# Tuning a helical minibinder against a DUF3168 protein

The target is a DUF3168 domain-containing protein from Pseudomonadota, possibly one domain of a longer chain. The binding site is mostly a face of beta strands with neighbouring loops, and an 81-residue minibinder lays two helices across it.

Target sequence: MSEASLAAQKFLRALFIGRAALTALVPADNIFDRNSRPEIFPCVNLGEGQFVADDAGCIQAGDVYATLHVWTAENGFAACKNIVGEIRRAVREADDVVDGFALAATFQDAIYLRDPDGVHSHGVVTIRLLAEDTLAGVV

Starting binder: SPVSKRELADAAFSIMYSAMRAVEQAPAGDRDAFWELYSQMQQAAFSFLREIQSAGSDDERRRLLDEFEAEADELLERFIQ

The predicted pose of the binder on its target:
Amino acid sequence: MSEASLAAQKFLRALFIGRAALTALVPADNIFDRNSRPEIFPCVNLGEGQFVADDAGCIQAGDVYATLHVWTAENGFAACKNIVGEIRRAVREADDVVDGFALAATFQDAIYLRDPDGVHSHGVVTIRLLAEDTLAGVV
Amino acid sequence: SPVSKRELADAAFSIMYSAMRAVEQAPAGDRDAFWELYSQMQQAAFSFLREIQSAGSDDERRRLLDEFEAEADELLERFIQ
């Protein structure tokens, strides 16, 4: 059985690499999931996600909270904000079924941080994905 | 009245973001140390999100949020002191 946060990550990656306006800013090979510090700029690290079942106690439905990391080599935030802007546009009203999960994305928030080396900028983006296991109850 | 899991998640991300923003006011440090700080704060937030799902009461969920906030403060203090 697929895991909801993995399905959400697959959904987001496919959504991002399929958006020409975004890949014009971040090459598709620079949109990845890595546990190491960023070495390639610009990049989008898809990072981690956490499934939280809804309050009604239905374990087949809930939210995935995905935290993405955008990194750019620049003195200000212009390129970083443009990339986050295209991420926001990519997730607006986006939905699909991936690995048996019906997913619907909402752009939740972003903050922009200056890296201490003075030459890198960092966007931290949270996306909330409504997730429903469409295969729950199918034997 | 009970606090929804979405409200708890919103609070956790607000705490995480506030701690990350404080990094910009920290003395200059090496990039690996700040990457590790951001990673640890995110992991603490996701650990909190896992823990509230098995908590048996709103009091336990609030205590878990307080513990996460204390963890975020401790992480930040290690990097800005």

Every structure and outcome here is computed, and none has been checked by experiment. In each round, a script makes a pair of swaps in the best design so far, and the result is compared with that design. Swaps are always in the binder, and target residues are marked as such.

## 1. What do Glu24 to Asp and Gln53 to Glu do?

They are predicted to impair binding severely. On the first helix, the shorter Asp24 still hydrogen-bonds to target Arg114 and adds a salt bridge to it. On the second, Glu53 keeps a hydrogen bond to the backbone of target Ala53 but loses the one to Phe51. A likely reason is that glutamine can donate hydrogen bonds, while charged glutamate only accepts them.

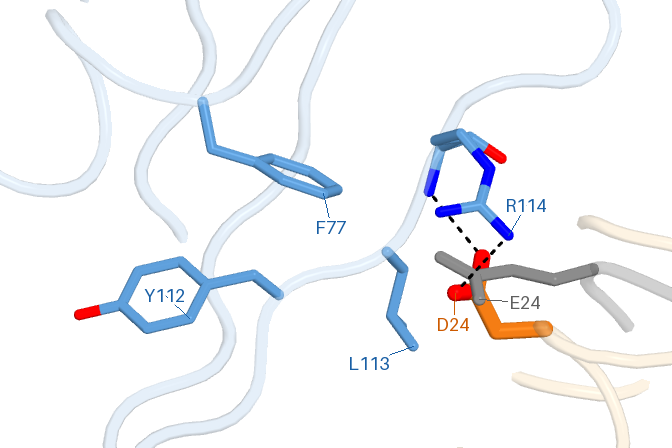
Glu24 to Asp beside target Leu113 and Arg114, with the old side chain gray, the new one orange and target residues blue. Only one of the repeated predictions is pictured each time, with dashes for its possible hydrogen bonds; the description keeps to bonds found in a majority of the models.

## 2. How about Ser4 to Tyr and Met20 to Val?

The modelled interaction gets much weaker. Position 4, in a loop, has little hold on the target either way. Met20 lies against target Ile111 and Val124, whereas Val20 meets only target Leu113. This greasy patch may need methionine's reach.

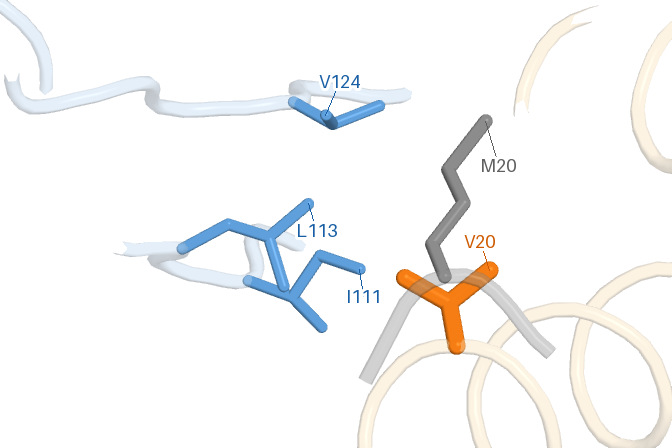
Met20 to Val near target Ile111, Leu113 and Val124.

## 3. Where do Glu24 to Ala and Gln53 to Thr lead?

This pair is predicted to destabilize the complex greatly. Ala24 stays against target Leu113 but lets go of Arg114. Thr53 only grazes target Phe51, Val52 and Ala53, apparently too short for glutamine's backbone hydrogen bonds. Either loss could be responsible.

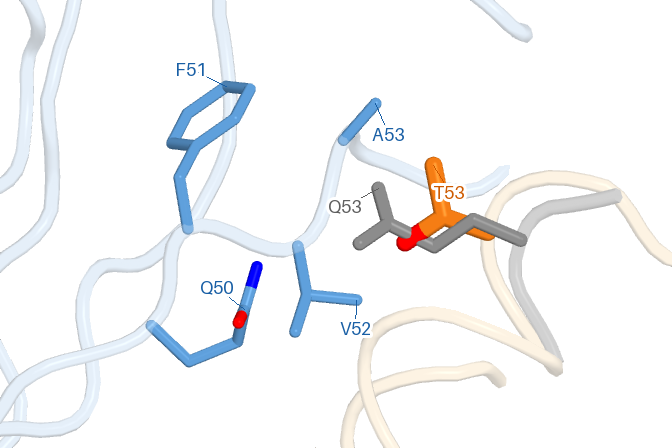
Gln53 to Thr beside target Phe51, Val52 and Ala53.

## 4. What comes of Tyr17 to Val and Gln43 to Asn?

The variant is predicted to bind far worse. Tyr17 spreads over target Asp109, Ile111 and Val124 and hydrogen-bonds to Thr126. Valine, with no ring or hydroxyl, retains only target Ile111. Position 43 just brushes target Glu48 before and after, so tyrosine is the likelier loss.

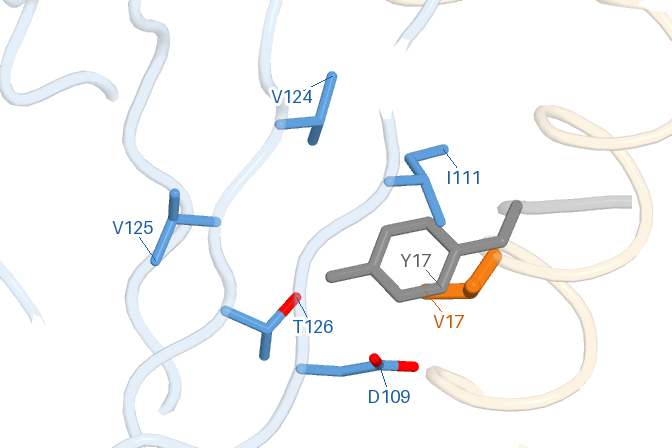
Tyr17 to Val among target Asp109, Ile111, Val124 and Thr126.

## 5. What if Trp35 goes to Asp and Phe46 to His?

The combination is predicted to be highly damaging. Trp35 covers target Ser36, Arg37, Pro38 and Trp71. Aspartate trades that packing for a salt bridge with target Arg37, and sits close to Asp115, which probably repels it. Further along the second helix, the smaller His46 keeps target Glu48 and Gln50 but loses Gly49.

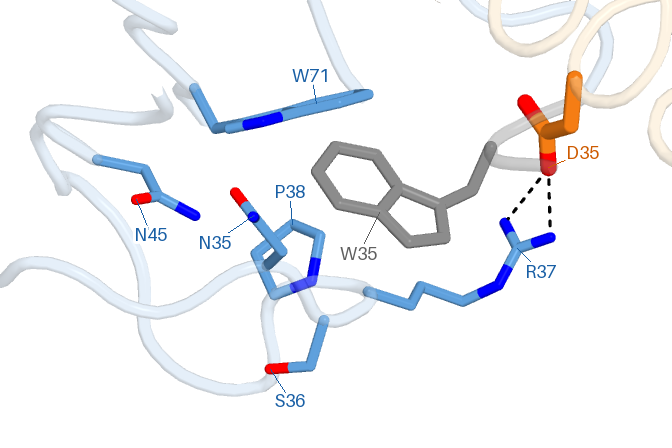
Trp35 to Asp near target Ser36, Arg37, Pro38 and Trp71.

## 6. What follows Arg6 to Ile and Phe13 to Glu?

Binding is predicted to suffer badly, and the variant has no reliable placement on the target. The old contacts suggest why. Isoleucine cannot replace Arg6's salt bridge with target Asp63, and glutamate brings a charge to where Phe13 rests on target Tyr65 and Thr126.

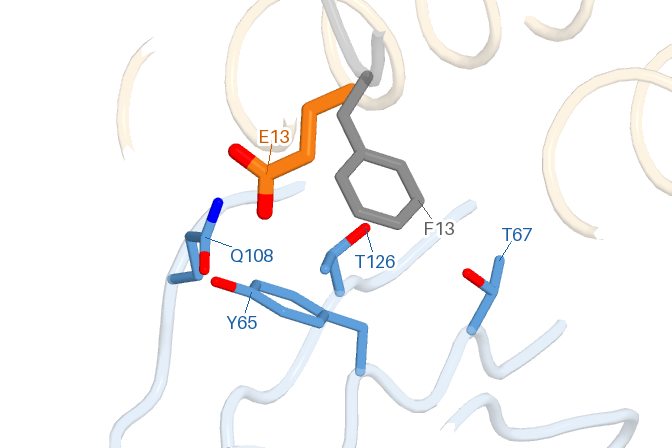
Phe13 to Glu, laid onto the earlier design's pose, near target Tyr65 and Thr126.

## 7. How do Arg31 to His and Gln42 to Met fare?

They are predicted to weaken the complex substantially. Arg31, early in the second helix, forms salt bridges with target Asp115 and Asp117. Histidine gives these up, though it hydrogen-bonds to target Asp115. Met42 still touches target Thr67 but loses glutamine's hydrogen bond to His69, so polar contacts suffer at both positions.

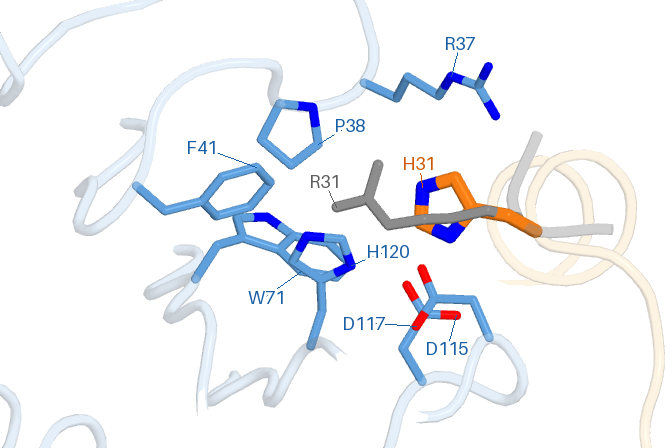
Arg31 to His near target Arg37, Trp71, Asp115 and Asp117.

## 8. And Arg31 to Glu with Arg50 to Met?

The modelled interaction weakens sharply. Glu31 puts a negative charge beside target Asp115 and Asp117, probably turning attraction into repulsion. Met50 also loses arginine's hydrogen bond to target Gln50 and hardly reaches that residue.

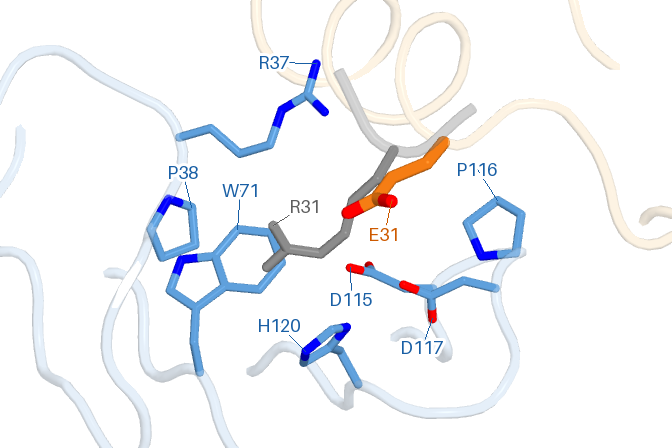
Arg31 to Glu facing target Asp115, Pro116 and Asp117.

## 9. What happens with Phe13 to Thr and Leu49 to Arg?

These swaps are predicted to impair binding heavily. The small Thr13 holds target Thr126 but loses Tyr65. Arg49 keeps leucine's neighbours, target Gln50, Val52 and Tyr65, yet none offers it an opposite charge. Lost packing and a poorly accommodated charge may both contribute.

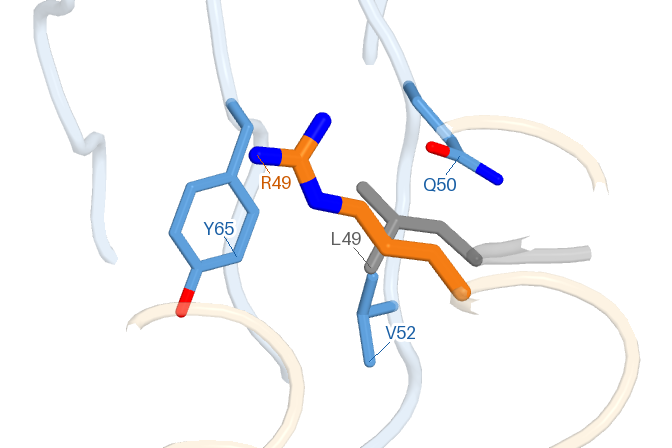
Leu49 to Arg against target Gln50, Val52 and Tyr65.

## 10. What about Arg6 to Lys and Arg50 to Tyr?

This design is predicted to bind worse. Lys6 loses the salt bridge with target Asp63 while staying near the like-charged Arg128, so positive charge alone seems insufficient. Tyr50 leans on target Gln50 without arginine's hydrogen bond.

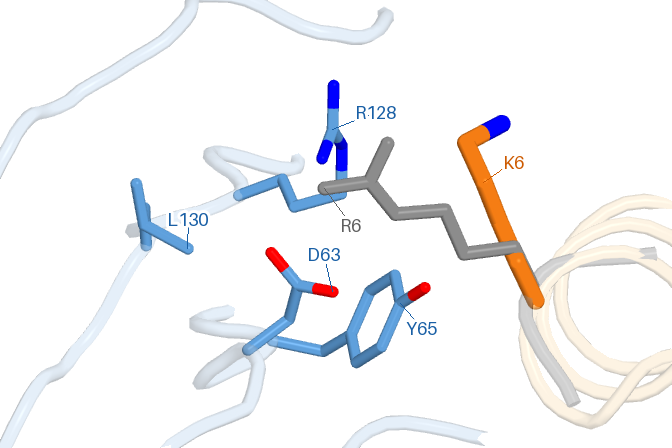
Arg6 to Lys near target Asp63 and Arg128.

## 11. What results from Arg21 to Leu and Glu24 to Asn?

Together they are predicted to improve binding. Arg21 touches only target Ile111, while leucine also reaches Leu113, a natural match for this hydrophobic pair. Asn24 preserves glutamate's packing and its hydrogen bond to the backbone of target Arg114, without the charge. Neither swap can take sole credit, and both carry forward in the new best design so far.

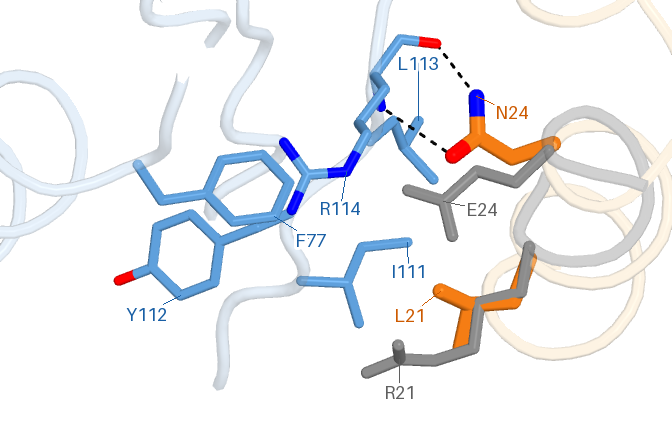
Arg21 to Leu and Glu24 to Asn beside target Ile111, Leu113 and Arg114.

## 12. What do Phe46 to Ala and Arg50 to Lys change?

They are predicted to be very damaging. Phe46 covers target Glu48, Gly49, Gln50 and Thr67, a surface that alanine leaves almost bare. In the best design so far, Arg50 forms a salt bridge with target Glu48 and a hydrogen bond to Gln50. Lysine makes no lasting contact, so this part of the second helix loses packing and polar bonds at once.

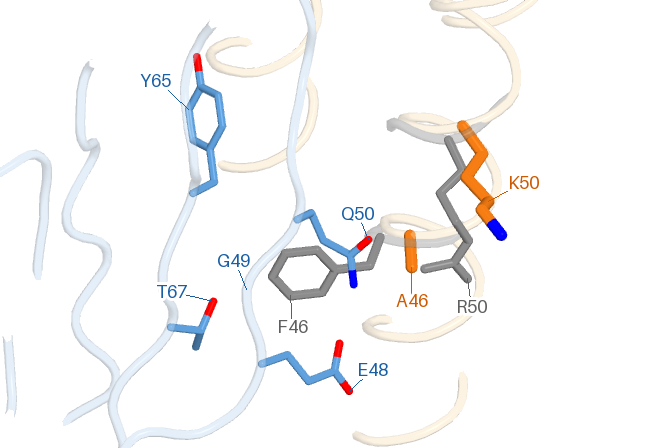
Phe46 to Ala and Arg50 to Lys over target Glu48, Gly49, Gln50 and Thr67.

## 13. Where do Phe13 to Met and Asp30 to Asn leave things?

The pair is predicted to be tolerated, with no clear gain, and is not kept. Met13 reaches target Tyr65 and Thr126 just as phenylalanine does. Set beside the glutamate and threonine variants, this suggests that hydrophobic bulk matters more than a ring. Loop position 30 only skims target Pro116 in either form.

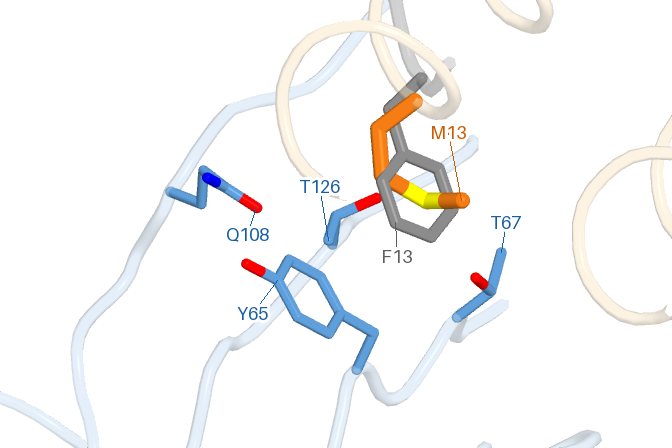
Phe13 to Met against target Tyr65 and Thr126.

## 14. What comes of Ala9 to Ile and Asp10 to Trp?

The complex is predicted to be strongly destabilized, with no dependable binding arrangement. Before the swaps, Ala9 sits against target Tyr65 and Asp10 hydrogen-bonds to target Gln108. Larger side chains may crowd the first helix off the strands, but there are no trustworthy new contacts to confirm it.

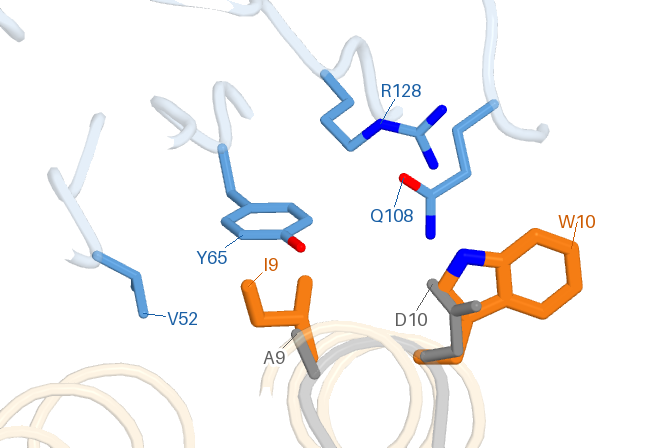
Ala9 to Ile and Asp10 to Trp, laid onto the earlier design's pose, near target Tyr65 and Gln108.

## 15. How about Trp35 to His and Gln42 to Glu?

The modelled interaction gets stronger. His35 leaves tryptophan's contacts with target Ser36 and Arg37, resting instead on Trp71 and hydrogen-bonding to Asp115. Glu42 keeps the hydrogen bond to target His69 and adds one to Thr67, despite lying near the like-charged Glu48. The new bonds plausibly explain the gain, though the shares are unknown. Both swaps join the best design so far.

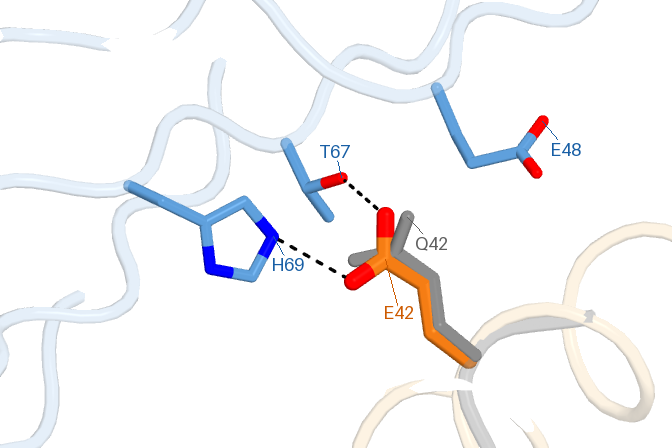
Gln42 to Glu among target Glu48, Thr67 and His69.

## 16. What if Gly29 goes to Asp and Arg31 to Ile?

Predicted binding stays about the same, and the swaps are not adopted. Loop position 29 goes from a glancing contact with target Pro116 to no steady one. Ile31 loses the salt bridges but still lies against target Pro116 and Asp117. Those bridges therefore look dispensable here, perhaps because His35 now engages target Asp115. Their loss alone may not explain round 7.

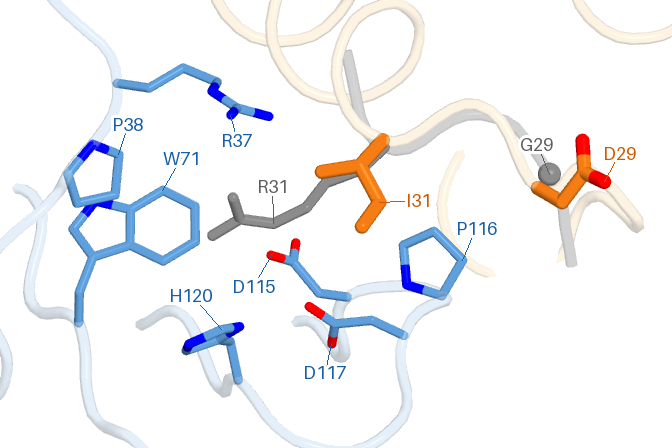
Gly29 to Asp and Arg31 to Ile near target Asp115, Pro116 and Asp117.

## 17. What follows Asn24 to Gly and Leu49 to Tyr?

The variant is predicted to bind much worse and finds no convincing position on the target. Glycine removes the side chain that meets target Leu113 and Arg114, and tends to loosen helices. Tyrosine may be too large for leucine's place among target Gln50, Val52 and Tyr65. Both explanations remain guesses.

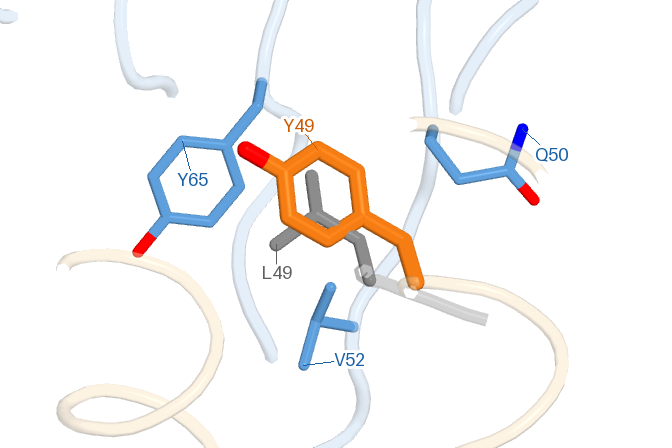
Leu49 to Tyr beside target Gln50, Val52 and Tyr65.

## 18. How do Leu21 to Met and Asn24 to Ala fare?

They are predicted to be tolerated without clear benefit, so the best design so far stands. Met21 keeps target Ile111 but loses Leu113, while Ala24 keeps target Leu113 but loses Arg114. The hydrogen bond from position 24 thus seems optional, which points to Gln53 to Thr as the likelier trouble in round 3.

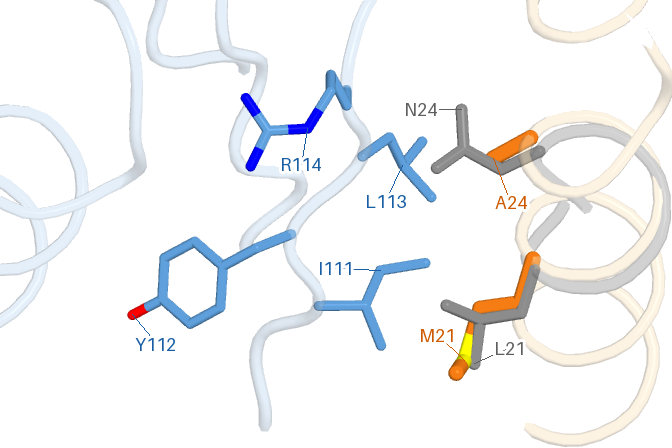
Leu21 to Met and Asn24 to Ala beside target Ile111, Leu113 and Arg114.

## What this target wants

The best design overall comes from round 15 and carries Arg21 to Leu, Glu24 to Asn, Trp35 to His and Gln42 to Glu. It is predicted to bind better than the start, with a confidently modelled interface.

Final binder: SPVSKRELADAAFSIMYSAMLAVNQAPAGDRDAFHELYSQMEQAAFSFLREIQSAGSDDERRRLLDEFEAEADELLERFIQ

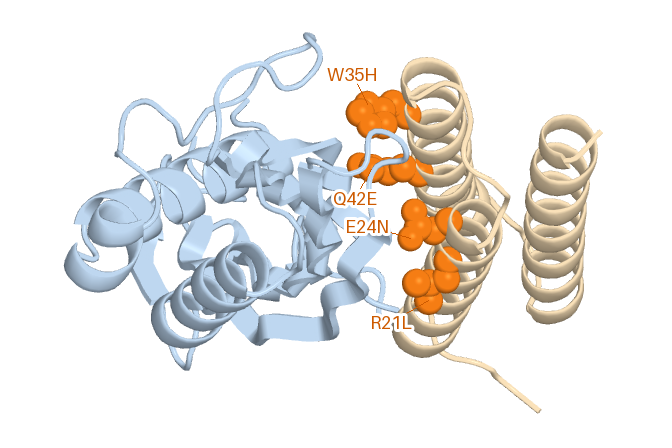
The final complex, with the target pale blue, the binder pale orange and side chains that differ from the start as orange spheres.

Because swaps come in pairs, preferences at single positions are inferences. On the first helix, the predictions favor hydrophobic cover for the strands: Phe or Met at 13 against target Tyr65, and Tyr17, Met20 and Leu or Met at 21 around target Ile111. They also favor Arg6 opposite target Asp63, compact residues at 9 and 10, and Asn or Ala at 24.

On the second helix, they favor the packing of Phe46 and Leu49, along with well-placed hydrogen bonds: His35 to target Asp115, Glu42 to target Thr67 and His69, Arg50 to target Gln50, and Gln53 to the target's backbone. With His35 and Glu42 present, position 31 accepts Arg or Ile.

The predictions argue against acids at 31 or 35 beside the target's acidic loop, charges at 13 or 49, and extra bulk at 9, 10 or 49. They also discourage shrinking residues 13, 17, 20 and 46, or replacing Arg6 and Arg50, even with lysine.